Side-chain changes in a minibinder against a GRAM domain-containing protein

Target, from an Acidobacteriota bacterium: MLFLILKTVMQAVGDSMGSMIAVEFPEGEVLMQEPKTTFMGQKSNELAQASEDGGLVLTRDGLHFVPSSSGMSLTIPVDRISNLSTPRRFLGKSKTFELLQVDFKSEDGIDDSAAFTVSNPKSWLQAIQSVMG

Starting binder, 84 residues: SDSEKKRKKARKDLRKVLRDGTKILLKAVEKHIAENDIPEDEKKEYEEGIEAVRKVLAGGDDSVDALMDALETLVFISRALLAQ

Backbone model:
């Protein structure tokens, strides 16, 4: 009883978040997606230090975080990515599993970083590297 | 315009799924606790989380963040109950 209801509710939430991503990105543009990701914050933005839920999408142009609420979106163009790593800690926040960390140059040319929870960090790292060329 | 309408609809639909799902899962959790002999120490801890969820649902805070937080609390409790 409880198990089936839990599974059904989680599936419905996942489907709804996937539909939200599909509105923002045409089907042919999405190379990889994570419908349920937690954005762990952005190093350069003191206001973006709190974690936020949303979706993560890779396109040929870059990596896009789409918040599930009225939070702040983040787009990291491929040509501004400087490094990729899979740490367990970011901005003082620790997880028992590896995160996807992306180091990049901001529009202002300042060194910056962001991190995300993903189901398979190594697959995400490889996918981003393949778009970087 | 069309993209903005679709975005608003998708967020509205997500809020509805979160609210309905949270309500359904809350009832299922409450029923499970009522039908099973849960140790009193554990029951007290779960009830604190359940009360927080009730406040979100009753308080009319329809933000995705608040509803997601409430749902995640119930998911945590559900997994703990099912592990027994």
């Amino acid at each position: 009883m409880l198990f089936l209801i839990l599974k059904t509710v989680m599936q419905a939430v996942g489907d709804s978040m996937g539909s939200m991503i599909a509105v923002e990105f045409p089907e042919g543009e999405v190379l990889m997606q994570e419908p349920k990701t937690t954005f762990m914050g952005q190093k350069s933005n003191e206001l973006a230090q709190a974690s936020e839920d949303g979706g993560l999408v890779l396109t040929r142009d870059g990596l896009h975080f789409v918040p599930s609420s009225s939070g702040m979106s983040l787009t990291i163009p491929v040509d501004r990515i400087s490094n990729l790593s899979t740490p367990r800690r970011f901005l003082g926040k620790s997880k028992t599993f590896e995160l996807l960390q992306v180091d990049f140059k901001s529009e202002d040319g300042i060194d910056d970083s962001a991190a995300f929870t993903v189901s398979n960090p190594k697959s995400w790292l490889q996918a981003i590297q393949s778009v970087m060329g | 315009s069309d993209s903005e309408k679709k975005r608003k609809k998708a967020r509205k639909d997500l809020r509805k799924v979160l609210r309905d799902g949270t309500k359904i899962l809350l009832k299922a959790v409450e029923k499970h606790i009522a039908e099973n002999d849960i140790p009193e120490d554990e029951k007290k801890e779960y009830e604190e989380g359940i009360e927080a969820v009730r406040k979100v649902l009753a308080g009319g805070d329809d933000s995705v963040d608040a509803l997601m937080d409430a749902l995640e609390t119930l998911v945590f409790i559900s997994r703990a109950l099912l592990a027994q």

The binder's first and third helices lie against a largely hydrophobic helical stretch of the target, from Leu2 to Glu24, and also reach target Lys36, Asp53 and Ser68. All structures and outcomes here are computed predictions, judged at the interface, rather than measurements. Each variant modifies the running best, initially the starting binder. Residues belong to the binder unless assigned to the target.

1. Leu71, grazing target Val9 and Val13, changes to Tyr; Glu72, salt-bridged to target Lys36 near Asp53, to Asp; and Arg79, grazing target Leu6, to Glu. The result is a predicted gain, and all three carry forward. Tyr71 packs against target Val9, Met10 and Val13, while Asp72 keeps the bridge. The ring plausibly fills space that leucine left open.

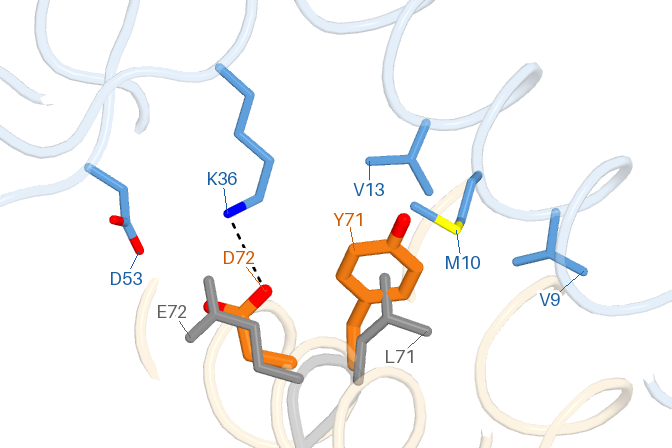
Leu71 to Tyr and Glu72 to Asp, with old side chains gray, new ones orange, and target Val9, Met10, Val13, Lys36 and Asp53 blue. The close-ups each come from a single predicted structure, whose polar contacts are dashed; a bond that most other predictions lack is treated as absent in the text.

2. Ser3, just reaching target Val23, changes to Pro; Val17, against target Ala12, Val13 and Ser16, to Thr; and Gly21, barely meeting target Val9, to Ser. This set is expected to help and becomes the running best. Thr17 retains valine's contacts. Ser21, Ile24 and Leu25 now pack on target Val9 as Tyr71 leaves it, suggesting a closer fit of the first helix.

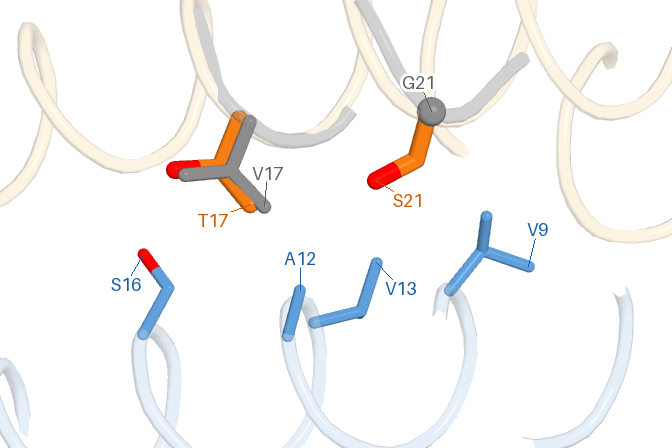
Val17 to Thr and Gly21 to Ser, with target Val9, Ala12, Val13 and Ser16.

3. Arg7, salt-bridged to target Glu24, changes to Lys; Glu30, without steady contact, to Lys; and Leu82, against target Leu2 and Phe3, to Ile. The variant is inferior by the score and is dropped. The same contacts persist, leaving the loss unexplained.

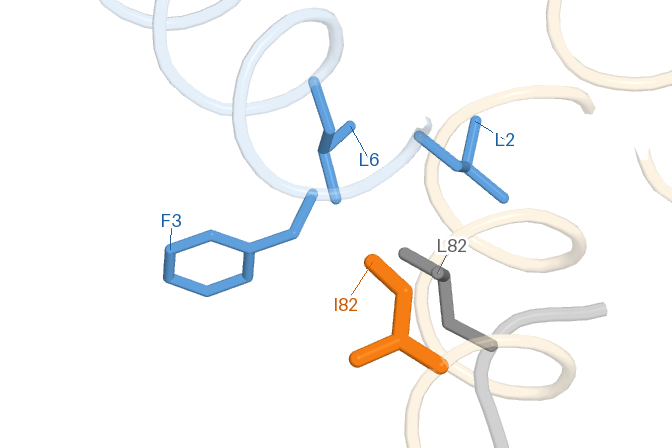
Leu82 to Ile, with target Leu2, Phe3 and Leu6.

4. Thr17, against target Ala12, Val13 and Ser16, changes to Trp; His32, on target Leu2, to Leu; and Val75, on target Leu6, to Phe. A large predicted loss rules this set out. No reliable bound arrangement emerges, perhaps because two big rings overfill sites that held small side chains.

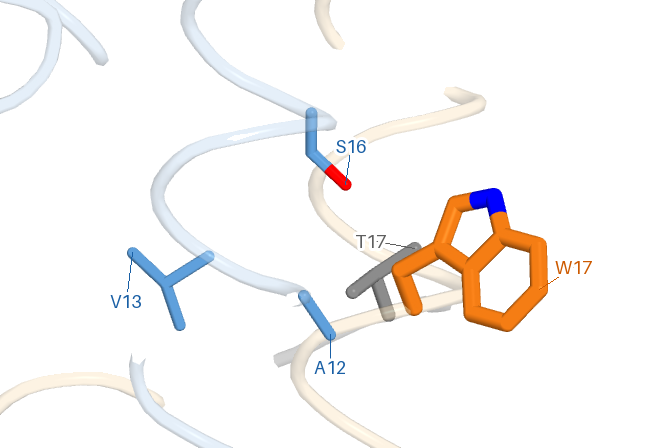
Thr17 to Trp, with target Ala12, Val13 and Ser16.

5. Ser21, on target Val9, changes to Lys; Val64, on target Ser68 and Ser69, to Thr; and Asp72, paired with target Lys36, to Glu. Together they are expected to hurt and are not kept. Thr64 and Glu72 preserve their contacts. Lys21 extends to target Ala12 and Val13, but Thr17 loses target Ala12 and Ile24 loses target Val9, suggesting crowding.

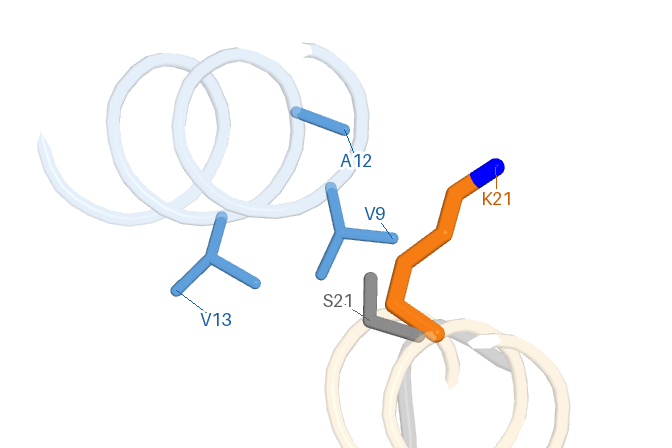
Ser21 to Lys, with target Val9, Ala12 and Val13.

6. Asp13, skimming target Ser16, changes to Glu; Asp72, bridged to target Lys36, to Gly; and Glu79, skimming target Leu6, back to Arg. The running best remains superior by the score. Gly72 gives up the salt bridge and may loosen the helix, while Arg11 loses a hydrogen bond to the backbone of target Ser68.

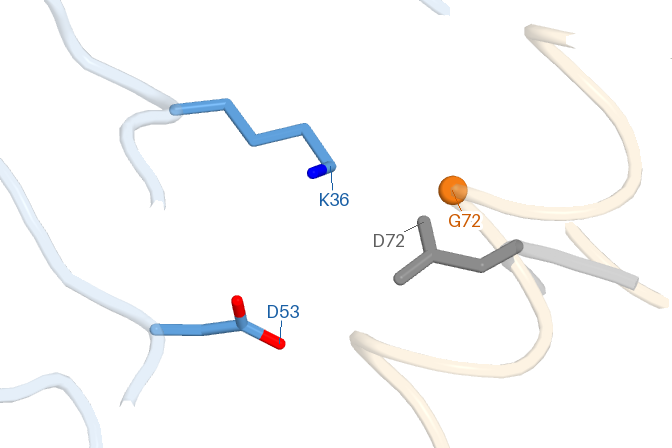
Asp72 to Gly, with target Lys36 and Asp53.

7. Arg7, paired with target Glu24, changes to Glu; Ser21, on target Val9, to Gln; and Leu81, on target Leu2, to Lys. The outcome is a predicted loss, and the variant is discarded. Glu7 puts a like charge beside target Glu24, Lys81 abandons its hydrophobic contact, and Gln21 reaches target Ala12 as Thr17 leaves it. Any of these could contribute.

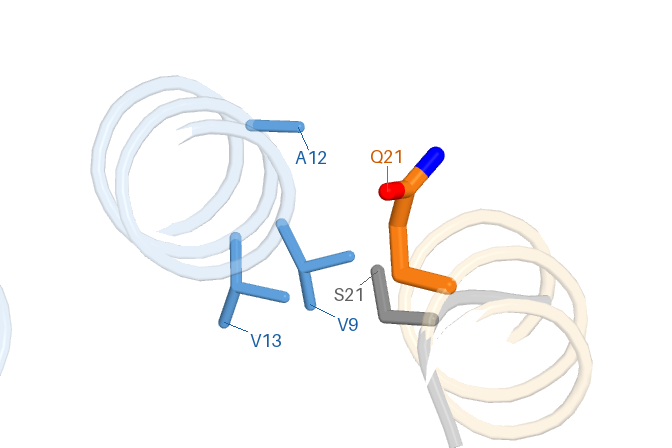
Ser21 to Gln, with target Val9, Ala12 and Val13.

8. Arg11, hydrogen-bonded to the backbone of target Ser68 and Ser69, changes to Gln; Asp13, grazing target Ser16, to Ser; and Ser21, on target Val9, to Phe. This combination is inferior by the score and is set aside. Gln11 packs on target Met20 without those bonds, probably lacking the reach. Phe21 repeats a pattern: a larger residue here touches target Ala12, and Thr17 no longer does.

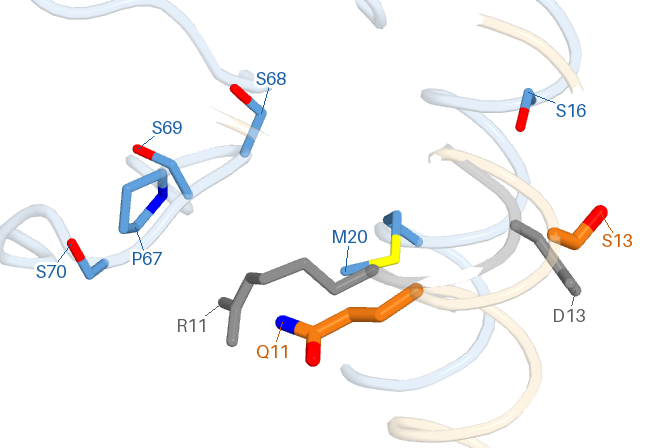
Arg11 to Gln and Asp13 to Ser, with target Ser16, Met20 and Pro67 through Ser70.

9. Arg11, bonded to the same target loop, changes to Asn; Thr17, against target Ala12, Val13 and Ser16, to Leu; and Asp65, brushing target Ser69, to Tyr. The changes are expected to hurt and go no further. Asn11 holds only the bond to target Ser68, and Tyr65 makes glancing contacts. Leu17 loses target Ser16 while Ile24 and Leu25 leave target Val9, as though the helix has shifted.

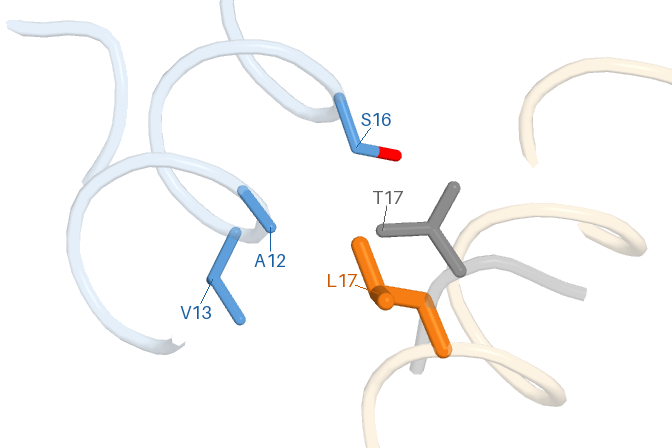
Thr17 to Leu, with target Ala12, Val13 and Ser16.

10. Asp20 changes to Lys, Ile38 to Val and Ala66 to Pro; none has a steady target contact. A predicted gain makes this the running best. The new residues also stay clear of the target, but Arg11 adds packing on target Met20 and Ser68, while Leu14 leaves that methionine. The effect is presumably indirect, and the contacts do not identify its source.

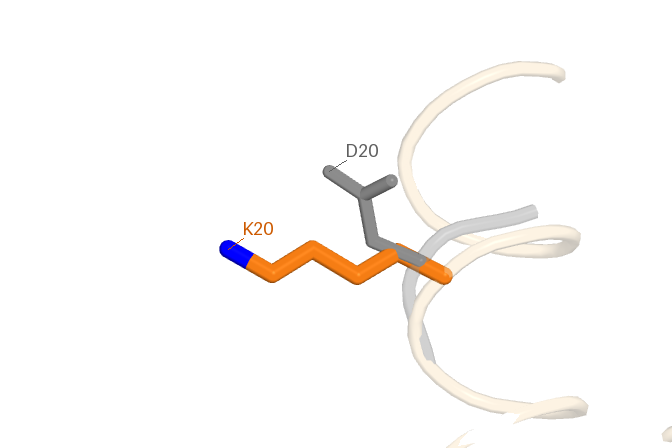
Asp20 to Lys, with no target residue close enough to draw.

11. Lys6, on target Val23, changes to Tyr; His32, on target Leu2, to Met; and Tyr71, now against target Val13 and Lys36, to Phe. The variant is rejected as inferior by the score. Tyr6 and Met32 keep their partners, while Phe71 packs on target Val9, Met10 and Val13 but leaves Lys36. Tyrosine's hydroxyl may better suit this polar border.

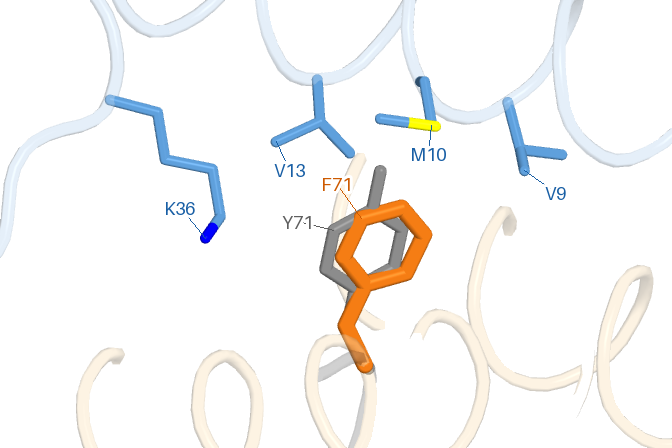
Tyr71 to Phe, with target Val9, Met10, Val13 and Lys36.

12. Arg7, bridged to target Glu24, changes to Lys; Thr17, against target Ala12, Val13 and Ser16, to Asn; and Met68, spanning target Met17, Lys36 and Asp53, to Leu. These are expected to hurt greatly and are dropped. Lys7 keeps the bridge, but Asn17 trades its packing for a hydrogen bond to target Ser16, and Leu68 barely reaches the target. Lost packing in both helices is the likely cost.

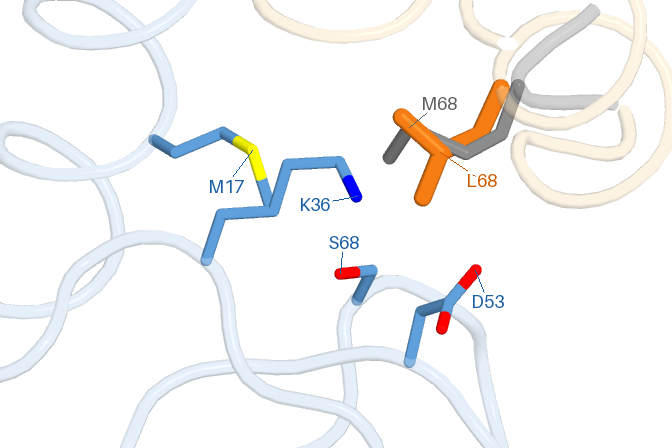
Met68 to Leu, with target Met17, Lys36, Asp53 and Ser68.

13. Asp2 changes to Lys, Glu42 to Lys and Glu51 to Ala, all at positions without steady target contact. The prediction is essentially unchanged, and the running best stands. The replacements make no contacts either, so charge at these sites seems to matter little.

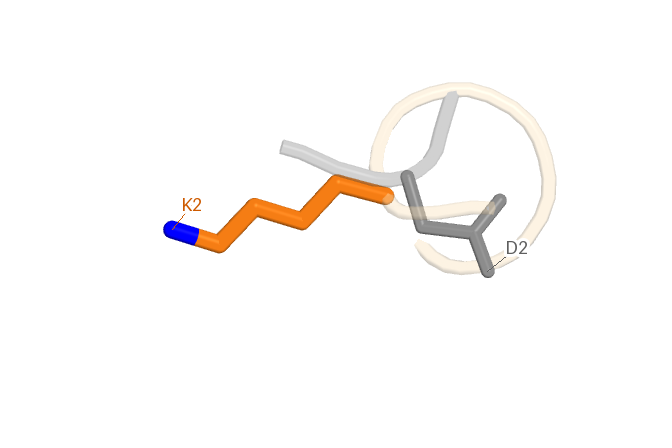
Asp2 to Lys, with no target residue near enough to show.

14. Arg11, now bonded to the backbone of target Pro67 and Ser69, changes to Met; Leu14, on target Met17 and Ser68, to Tyr; and Asp65, brushing target Ser69, to His. The predicted loss is large, and none is retained. Met11 packs but cannot donate arginine's hydrogen bonds. Tyr14 spreads along the target helix, possibly displacing Met68 from target Met17. A new bond from His65 to target Asp53 does not compensate.

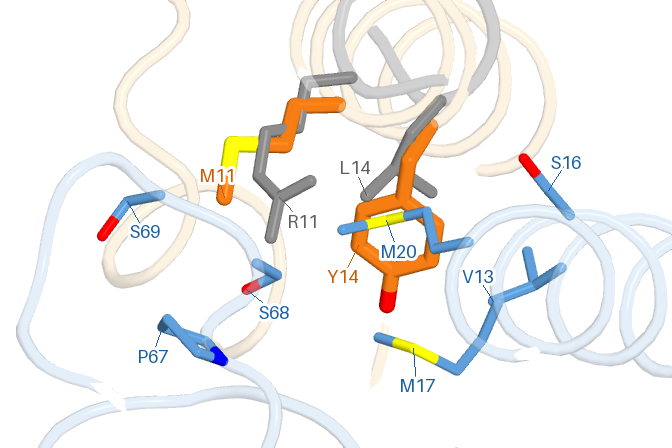
Arg11 to Met and Leu14 to Tyr, with target Val13, Ser16, Met17, Met20 and Pro67 through Ser69.

15. Tyr71, against target Val13 and Lys36, changes to Thr; Asp72, bridged to that lysine, to Glu; and Glu79, grazing target Leu6, to Asp. The running best is far superior by the score and stays. Thr71 appears too small to pack. Glu72, which formed the bridge in earlier designs, loses it here while remaining near the like charge of target Asp53.

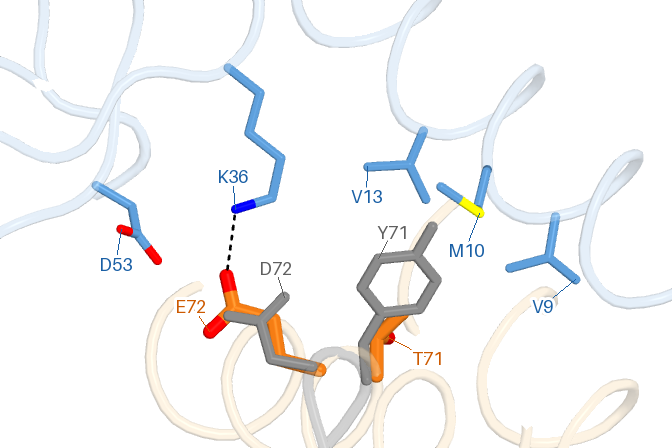
Tyr71 to Thr and Asp72 to Glu, with target Val9, Met10, Val13, Lys36 and Asp53.

16. Arg11, linking target Met20 with the Pro67 to Ser69 backbone, changes to Asn; Leu18, on target Val13, to Tyr; and Glu79, grazing target Leu6, to Ser. This set is expected to hurt substantially and is discarded. Asn11 makes only faint contact, probably a major cost. Tyr18 reaches target Lys36, but Met68 loses target Met17.

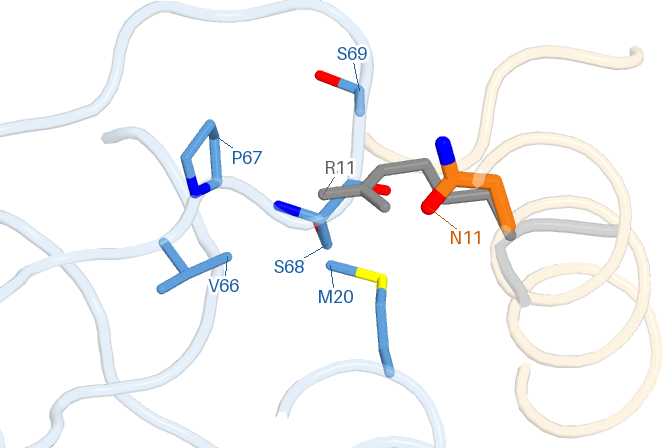
Arg11 to Asn, with target Met20 and Val66 through Ser69.

17. Arg7, paired with target Glu24, changes to Gln; Ala28, on target Ile5, to Gly; and Met68, against target Met17, Lys36 and Asp53, to Arg. A large predicted loss leaves the running best in place. Gln7 reduces the salt bridge to a hydrogen bond, and Gly28 scarcely touches the target. Arg68 bonds to target Ser68 but leaves Met17, suggesting that this position needs a nonpolar chain.

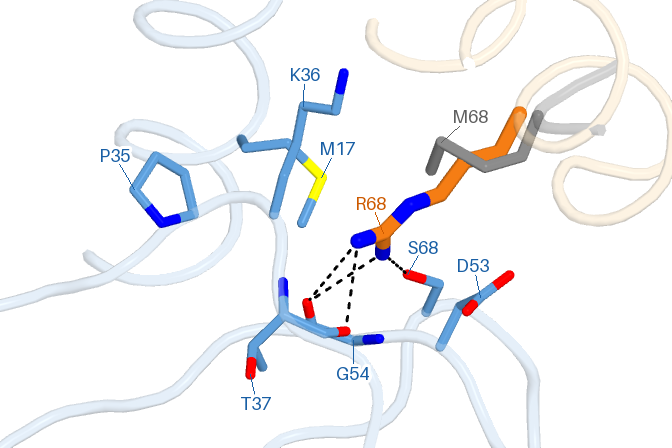
Met68 to Arg, with target Met17, Lys36, Asp53 and Ser68 among the residues drawn.

The overall best is variant 10, which includes the changes from variants 1 and 2. It is far superior to the start by the score, and its interface is confidently predicted.

Final binder: SDPEKKRKKARKDLRKTLRKSTKILLKAVEKHIAENDVPEDEKKEYEEGIEAVRKVLAGGDDSVDPLMDAYDTLVFISEALLAQ

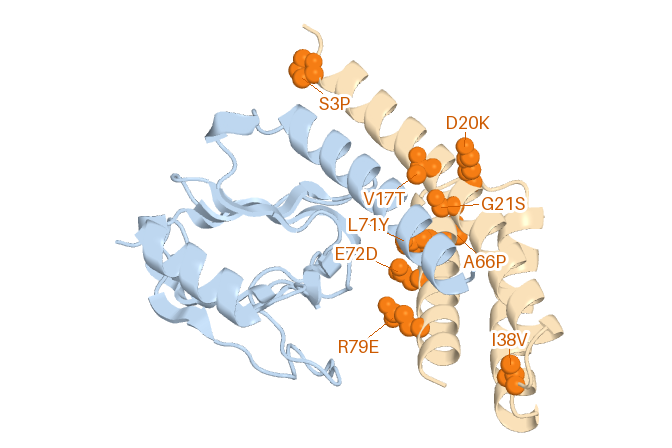
The final complex, with the target pale blue, the binder pale orange, and side chains that differ from the start as orange spheres.

Because changes came in groups, individual preferences remain inferences. The predictions favor close packing along the target helix: Leu25, Ala28, His32, Val75, Ser78, Leu81 and Leu82 cover the stretch from target Leu2 to Leu6, while Leu14 and Leu18 meet target Met17 and Val13. Near target Val9 and Ala12, they favor compact residues, Thr17 and Ser21. Target Lys36 appears best served by a long, nonpolar Met68 that also reaches target Met17, an aromatic Tyr71 and an acidic Asp72. Arg7 supplies a positive charge for target Glu24, and Arg11 supplies the length and hydrogen-bond donors for the target's Pro67 to Ser69 backbone.

The predictions disfavor bulk at binder positions 17 and 21, replacement of Arg11 or Met68, a small residue at 71, and loss of either salt bridge. Added contacts seem to bring little when neighboring residues lose their packing in exchange.